# Side-chain replacements in a minibinder against a rhodanese-like protein

The target was a rhodanese-like protein from Haliscomenobacter.

Target sequence: MNLDACEINRWELLRRQLNNLDQQHFQKLQHELPDAVVLDVRTLAEFEAEHLPAAIHMDYFGADLIEKMDALDKSKTYLVYCRSGRRSVRVCVLMRNSGFEKIYNLDGGMKMWV

Starting minibinder sequence: QNEEARLLKKLLLAMAEAAKKANKAAKKYFRAFFKEQFKAWQKFMRRRLERSGADDYDDDEEDELGDLFIELYDILSQ

Modelled complex:
């Protein structure tokens, strides 16, 4: 089988490495861990229009993304989300490879949020 | 623009293969290069979003490069 002929979804391969939560489990973990950090990786405009309570903003497209990430307390639990789940997968992989161990992705993003 | 994206894709794929074989010193060099290129790509994508008038990012179009950048970083961090 030719790899070029396979329907390889690189984003899905990245996603599979992560702890992906639906809304219920994401909310439950936030409630159970009062010092967990909710991390919004959407644009500033998206964040200012509406965001989850107590979310910290760290724009995936921000020029200082890696610097902001490296300044975070790596011992904490991070609950990461964006609009569709695609940007947050990328941030979670970056964070894991920067020494963060307790990272959870909101699968499907805010679009799935009821 | 599609040609530039295709060339960058080929470059990133080649760098990923080289990074798998690189020693620690070479990986450190590649990480520095990655940070510069990733920031440049981020800036390009922000300008595209601003021109389209959309504030939210649509991951469905031409974002294979984003995934490749992150995959490359993953390899370089091992």
């Amino acid at each position: 089988m030719n790899l070029d002929a396979c329907e390889i979804n690189r984003w899905e391969l990245l996603r599979r490495q992560l702890n992906n939560l639906d809304q219920q489990h994401f909310q439950k973990l936030q409630h159970e861990l009062p010092d967990a950090v909710v991390l919004d990786v959407r644009t500033l405009a998206e964040f200012e229009a509406e965001h989850l309570p107590a979310a910290i903003h760290m724009d995936y497209f921000g020029a200082d993304l890696i610097e902001k990430m490296d300044a975070l307390d790596k011992s904490k639990t991070y609950l990461v989300y964006c609009r569709s789940g695609r940007r947050s997968v990328r941030v979670c992989v970056l964070m894991r490879n920067s020494g963060f161990e307790k990272i959870y992705n909101l699968d499907g993003g805010m679009k799935m949020w009821v | 623009q599609n040609e530039e994206a295709r060339l960058l894709k080929k470059l990133l794929l080649a760098m990923a293969e080289a990074a798998k074989k690189a020693n620690k010193a070479a990986k450190k060099y590649f990480r520095a290069f990655f940070k510069e290129q990733f920031k440049a790509w981020q800036k390009f994508m922000r300008r595209r979003l601003e021109r389209s008038g959309a504030d939210d990012y649509d991951d469905d179009e031409e974002d294979e490069l984003g995934d490749l950048f992150i995959e490359l970083y993953d390899i370089l961090s091992q």

All structures and effects on binding described here were computed rather than measured.

## The contact faces of helices 2 and 3

The first variant was Q42D+I70Y. Binder Q42, in helix 2, hydrogen-bonded to the backbone of target Y60 and G62 and lay against F61, while binder I70, in helix 3, packed against target L14, R90, V93 and L94. With this pair included, the binder was predicted to fall far short of the starting design. No reliable pose emerged. Tyrosine may have been too bulky for the site, but either replacement could have been responsible.

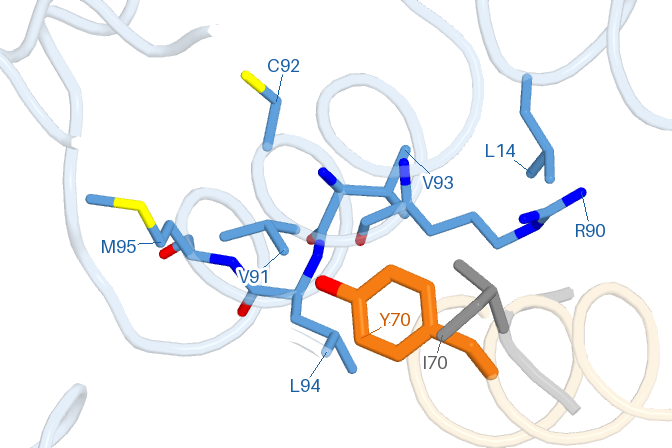
I70Y laid onto the earlier pose beside target L14, R90, V93 and L94, with the old side chain gray, the new one orange and target residues blue. Here and below, any dashes link polar atoms that lie close in one sampled model; some don't hold up in repeat predictions, and the text doesn't count them.

D63Q removed a helix 3 carboxylate that formed a salt bridge with target R90. In this variant, the modelled hold on the target was weaker. The glutamine only grazed target R86 and R90, the pose moved, and binder D59 lost its hydrogen bond to target S84. A neutral amide probably could not stand in for an acid beside these arginines.

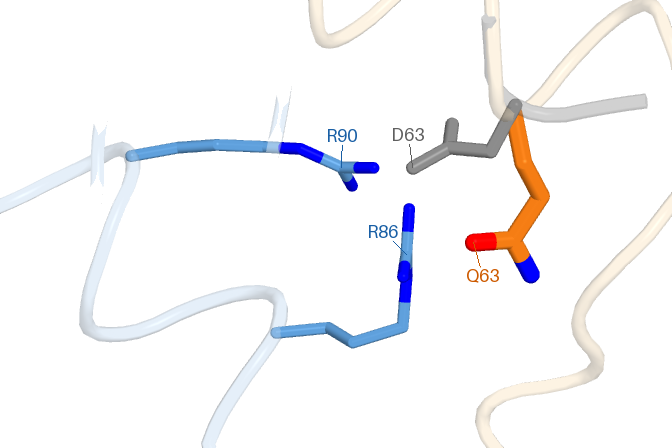
D63Q with target R86 and R90.

F38W+D56N altered binder F38, which rested on target Y60, and binder loop residue D56, which lay near the like charge of target E46. Computationally, this binder compared unfavorably with the starting design. The tryptophan touched target Y60, L65, I66 and L94, and the asparagine made no lasting contact. The loss of the binder's D63 salt bridge and one Q42 hydrogen bond may have outweighed the wider packing.

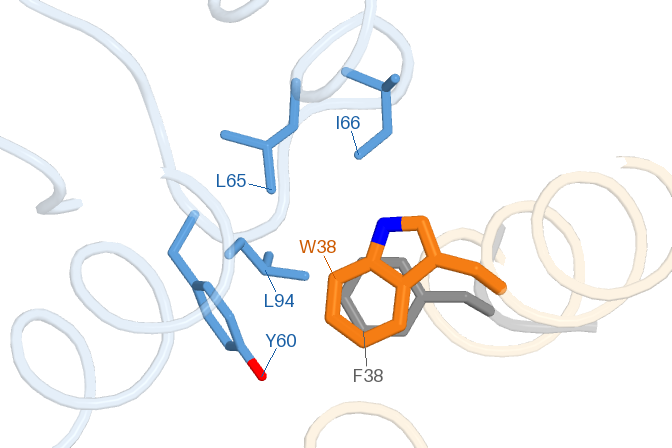
F38W with target Y60, L65, I66 and L94.

Q42L removed the amide that bonded to the backbone of target Y60 and G62. The binder carrying it was expected to track the starting design closely, and it was not adopted. Leucine packed against target Y60, and binder Y57 gained a backbone hydrogen bond with target R83. The glutamine's bonds thus appeared dispensable, perhaps because these contacts compensated.

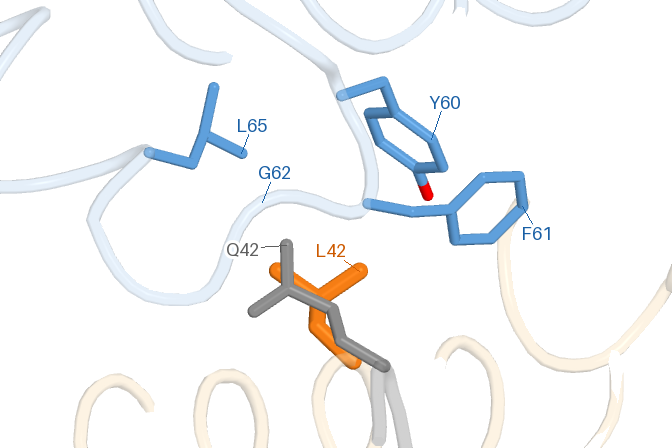
Q42L with target Y60, F61, G62 and L65.

## Helix 1 and the other helical contacts

L13Q+K35Y changed binder L13, in helix 1, which brushed target R10, and binder K35, in helix 2, which packed against target I66. The predicted hold was weaker in this variant. Both new residues kept the old contacts, and a hydrogen bond to target S84 passed from binder D59 to D58. These small differences did not explain the result.

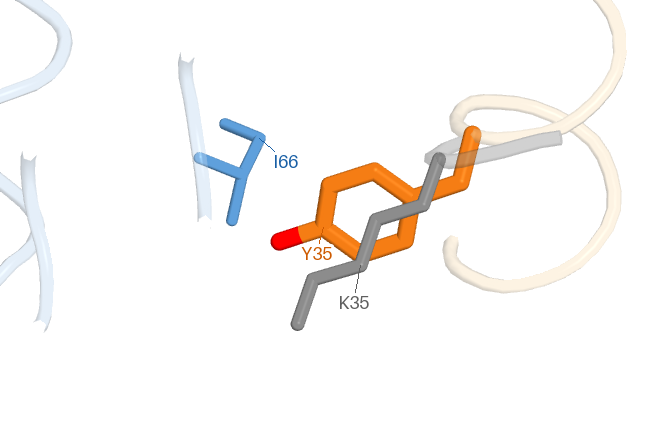
K35Y with target I66.

F38I+I70V shrank two hydrophobic binder residues, one on target Y60 and the other among target L14, R90, V93 and L94. Computationally, this binder fared far worse than the starting design and had no dependable pose. Trimming both helices at once may have removed too much packing, although the two effects could not be separated.

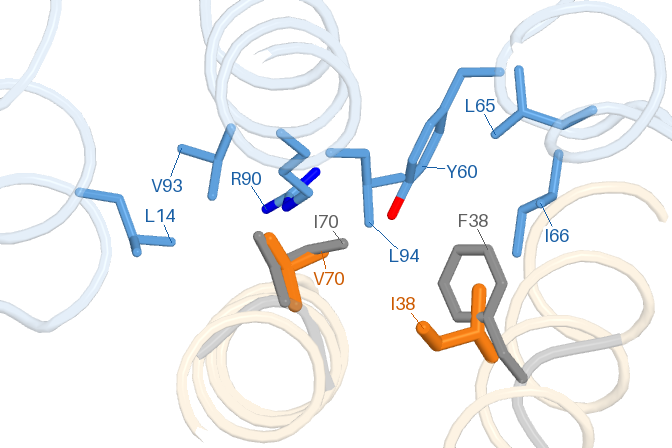
F38I+I70V with target L14, Y60, L65, I66, R90, V93 and L94.

K39V+Q42Y replaced binder K39, which skimmed target A63 and E67, along with the glutamine at the target's Y60–G62 loop. With both present, the binder was predicted to underperform the starting design by a wide margin. Its placement was uncertain. An aromatic ring may not have fitted where glutamine and leucine did, but K39V could also have contributed.

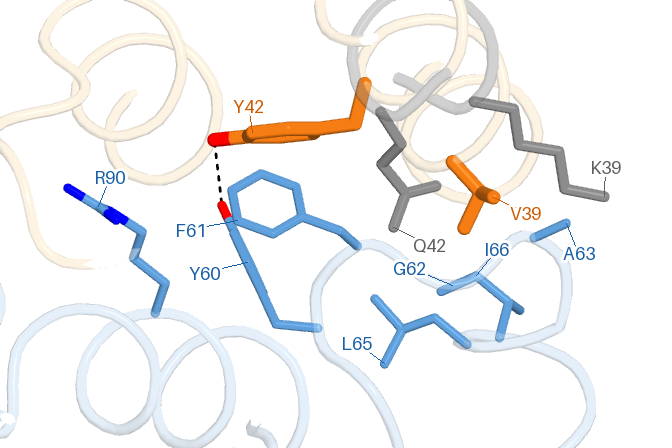
K39V+Q42Y with target Y60, F61, G62, A63 and I66.

L13A shortened the helix 1 leucine at the edge of target R10. The computed hold on the target weakened. Alanine made no persistent contact, and binder R46 stopped packing against target F61. Since both variants at position 13 declined, the leucine may have supported the binder's own fold.

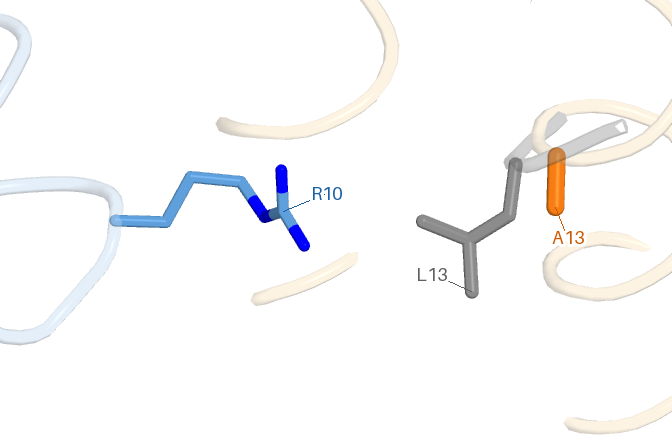
L13A with target R10.

## Position 66 and the loop before helix 3

G66E added a side chain where helix 3 of the binder passed close to target Y60 and R90. In the calculations, this binder compared very poorly with the starting design, and no pose could be trusted. Glycine probably allowed a close approach that glutamate obstructed.

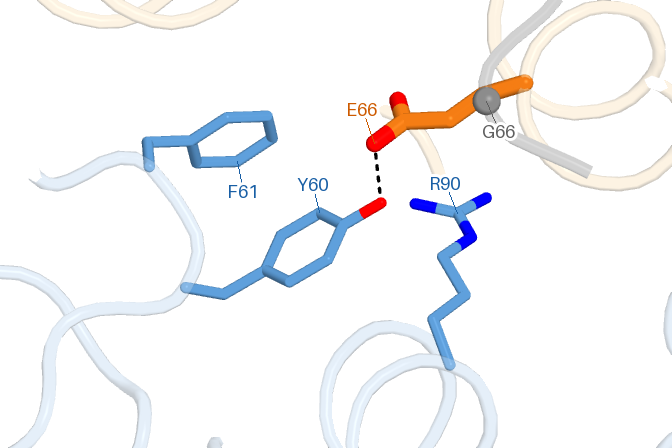
G66E with target Y60, F61 and R90.

D58E lengthened a binder loop residue that had no stable contact with the target. With it included, the binder was predicted to outbind the starting design, and it became the best design so far. The glutamate only brushed target R86, but the pose shifted. Binder D63 gained a salt bridge to R86, D67 reached target L14 and Y73 reached target I66, while binder K35, F38 and Y57 lost packing contacts. The benefit probably came from this repositioning.

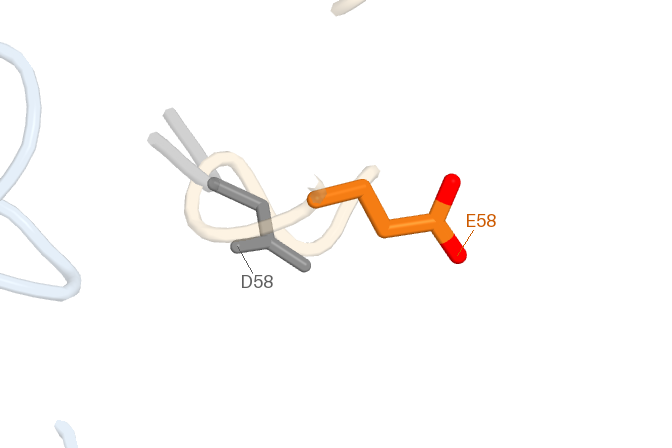
D58E, with the old binder laid onto the new pose and no target residue close enough to be drawn.

Q42E+G66E, built on the D58E design, placed acids at the binder glutamine contacting target Y60–G62 and the glycine near target Y60 and R90. The modelled hold was much weaker, with no credible pose. Glutamate cannot donate hydrogen bonds as glutamine does, but the earlier G66E result suggested that position 66 alone could account for the loss.

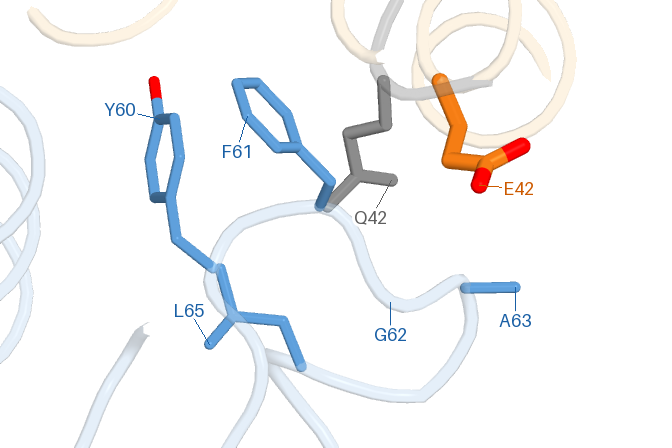
Q42E with target Y60, F61, G62, A63 and L65.

G66E was then tested alone on the D58E design, again replacing the glycine beside target Y60 and R90. Computationally, it bound far less favorably than the best design so far. The glutamate hydrogen-bonded to target Y60 and formed a salt bridge with R90, but binder W41 lost contact with target Y60 and F61. The new polar contacts apparently could not make up for the displaced aromatic packing.

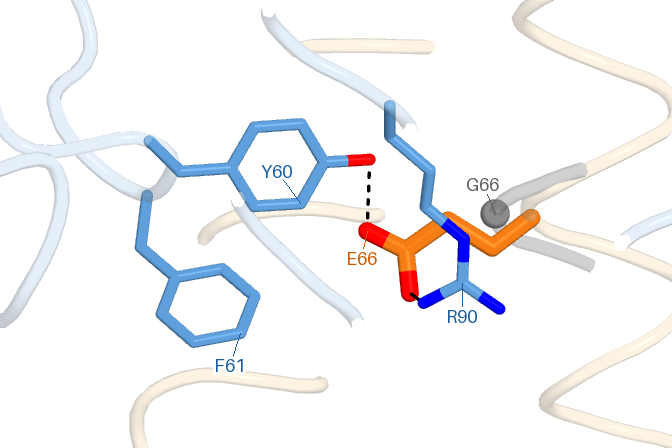
G66E with target Y60, F61 and R90.

## Helix 2, the loop and position 74

E50P+D74N changed binder E50, a helix 2 residue without regular target contact, and binder D74, which lay against target N97 from helix 3. With this pair, the binder was expected to underperform the best design so far. The asparagine hydrogen-bonded to target Q17, R96 and N97, but the pose moved and binder D63 lost its bridge to target R86. Proline stayed off the target and may have distorted its helix.

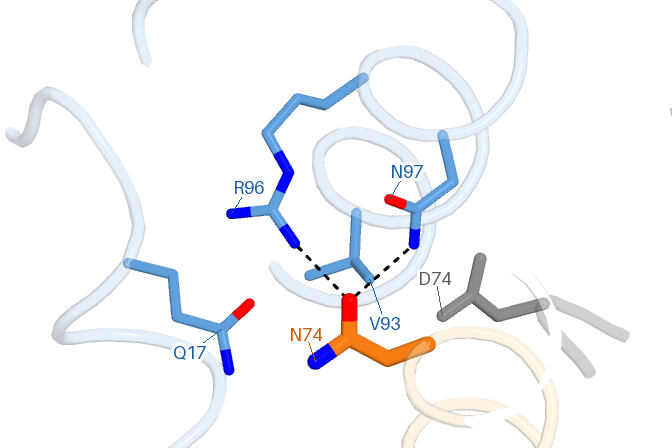
D74N with target Q17, V93, R96 and N97.

E58Y replaced the binder loop glutamate that grazed target R86. In this variant, the predicted hold was far weaker. Tyrosine packed against target F61, the pose shifted, and binder Y73 left target I66 and bonded to S98. An acid probably suited this loop, near the target's arginines, better than a ring drawn toward F61.

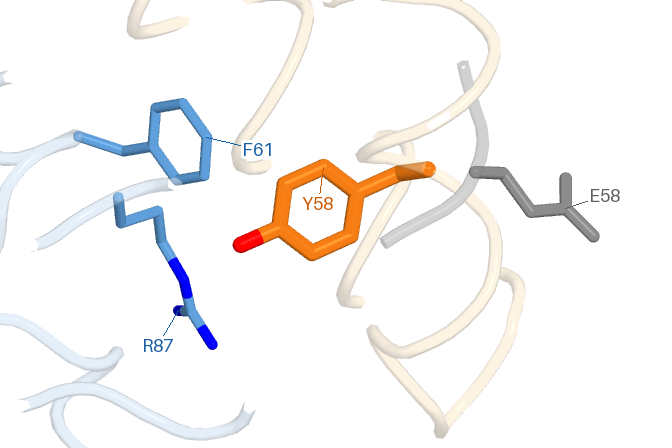
E58Y with target F61 and R87, the old binder laid onto the new pose.

E50K+D74A reversed the charge of the noncontacting binder E50 and trimmed the aspartate on target N97. Computationally, this binder ranked far below the best design so far. Alanine still touched N97 and lysine stayed clear of the target, yet the binder moved, with W41 losing target Y60 and F61 and Q42 losing its bond to target G62. The damage appeared to be indirect.

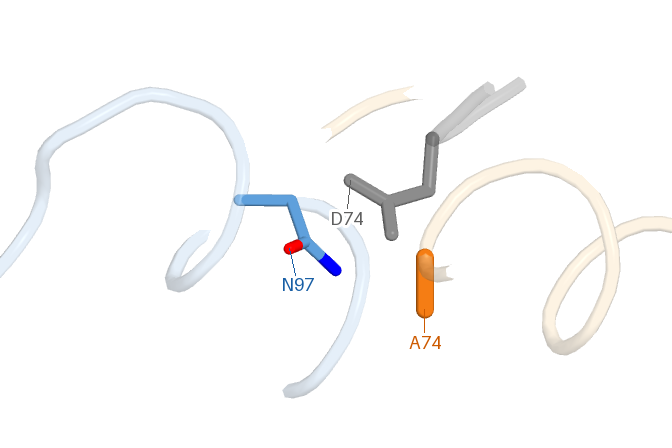
D74A with target N97.

E17R+M45I altered binder E17, in helix 1 and without steady target contact, and binder M45, which packed against target F61. With both included, predicted binding fell well below that of the best design so far. Isoleucine still met F61 and arginine found no target partner, but the pose shifted and binder W41 again lost both aromatic contacts. Either the branched side chain or the charge reversal may have unsettled helix 2.

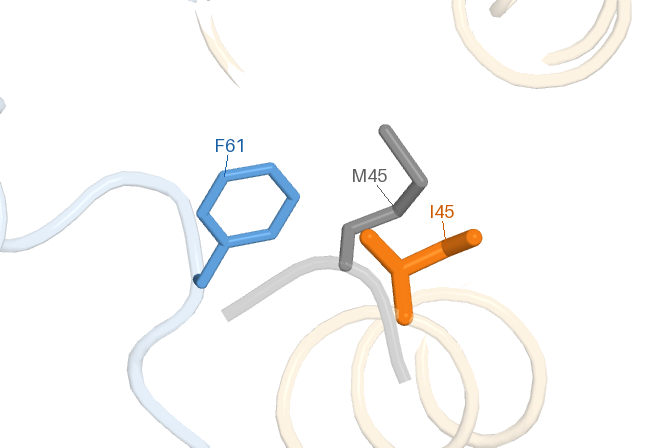
M45I with target F61.

## Helix 3 and its neighboring contacts

I70T+D74A reduced the binder isoleucine among target L14, R90, V93 and L94 and the aspartate on target N97. The modelled hold was stronger, and this variant became the best design so far. Threonine kept L14 and V93, while alanine only skimmed N97. Binder Y73 and S77 now packed against N97, and Y73 hydrogen-bonded to target S98. The smaller pair may have let helix 3 settle closer, although neither replacement was tested alone.

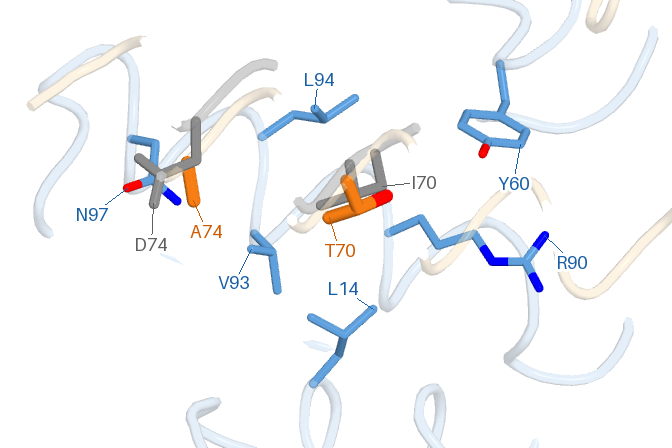
I70T+D74A with target L14, Y60, R90, V93, L94 and N97.

D56E+Y73F, made on that design, changed binder D56, now without lasting target contact, and binder Y73, which touched target L94 and N97 and bonded to S98. Computationally, this binder compared unfavorably with the best design so far. The glutamate grazed target R83, phenylalanine kept only L94, and binder S77 lost N97. The missing hydroxyl was a plausible cause, though it was not isolated.

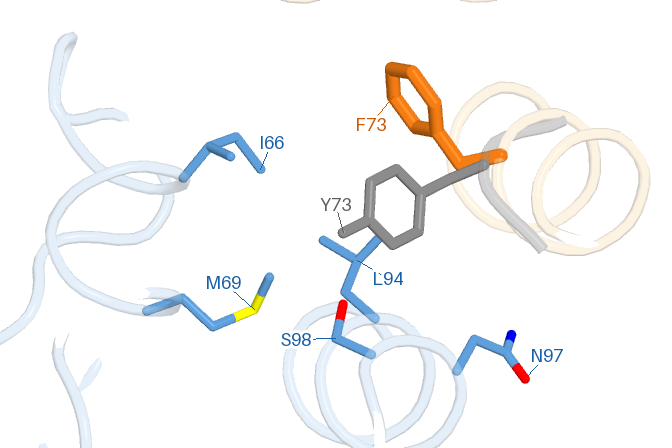
Y73F with target I66, M69, L94, N97 and S98.

M45Y+D63Y replaced the binder methionine on target F61 and the aspartate bridging target R86 and R90. With these tyrosines, the binder was predicted to underperform the best design so far. Each packed against the same target residues as before, but both salt bridges disappeared and binder Y57 lost target R86. As with D63Q, the loss of charge was a likely contributor.

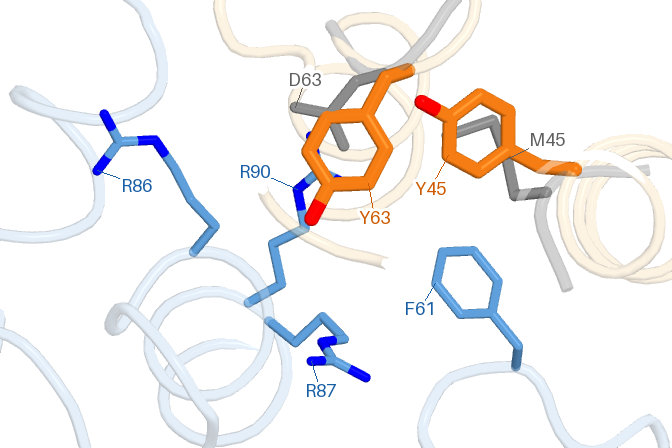
M45Y+D63Y with target F61, R86, R87 and R90.

## What this target wants from a binder

The best design overall carried D58E+I70T+D74A. It was predicted to bind far better than the starting design, with a confidently modelled interface.

Its sequence was: QNEEARLLKKLLLAMAEAAKKANKAAKKYFRAFFKEQFKAWQKFMRRRLERSGADDYEDDEEDELGDLFTELYAILSQ

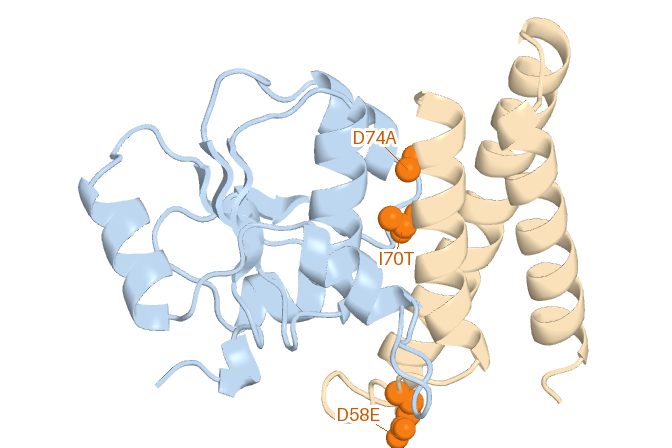
The whole final complex, with the target pale blue, the binder pale orange and side chains differing from the start shown as orange spheres.

The predictions favored a largely hydrophobic helix 2 face over target Y60 and F61, formed by binder F38, W41, M45 and L49 together with R46. Position 42 accepted glutamine or leucine. Along helix 3, they favored acids opposite the target's arginines: binder D63 at R86 and R90, D67 at R90 and E71 at R10. They also favored glutamate at binder position 58, glycine at 66, threonine at 70 paired with alanine at 74, and a tyrosine at 73 that reached target S98.

The clearest replacements to avoid were G66E, E58Y, D63Q and L13A, each of which lowered predicted binding on its own. Paired variants also argued, less firmly, against acids or tyrosine at binder position 42, tyrosine at 70 and changes at 38, 45 and 50. New local contacts did not improve the predictions when binder W41 lost target Y60 and F61, or when D63 lost a salt bridge.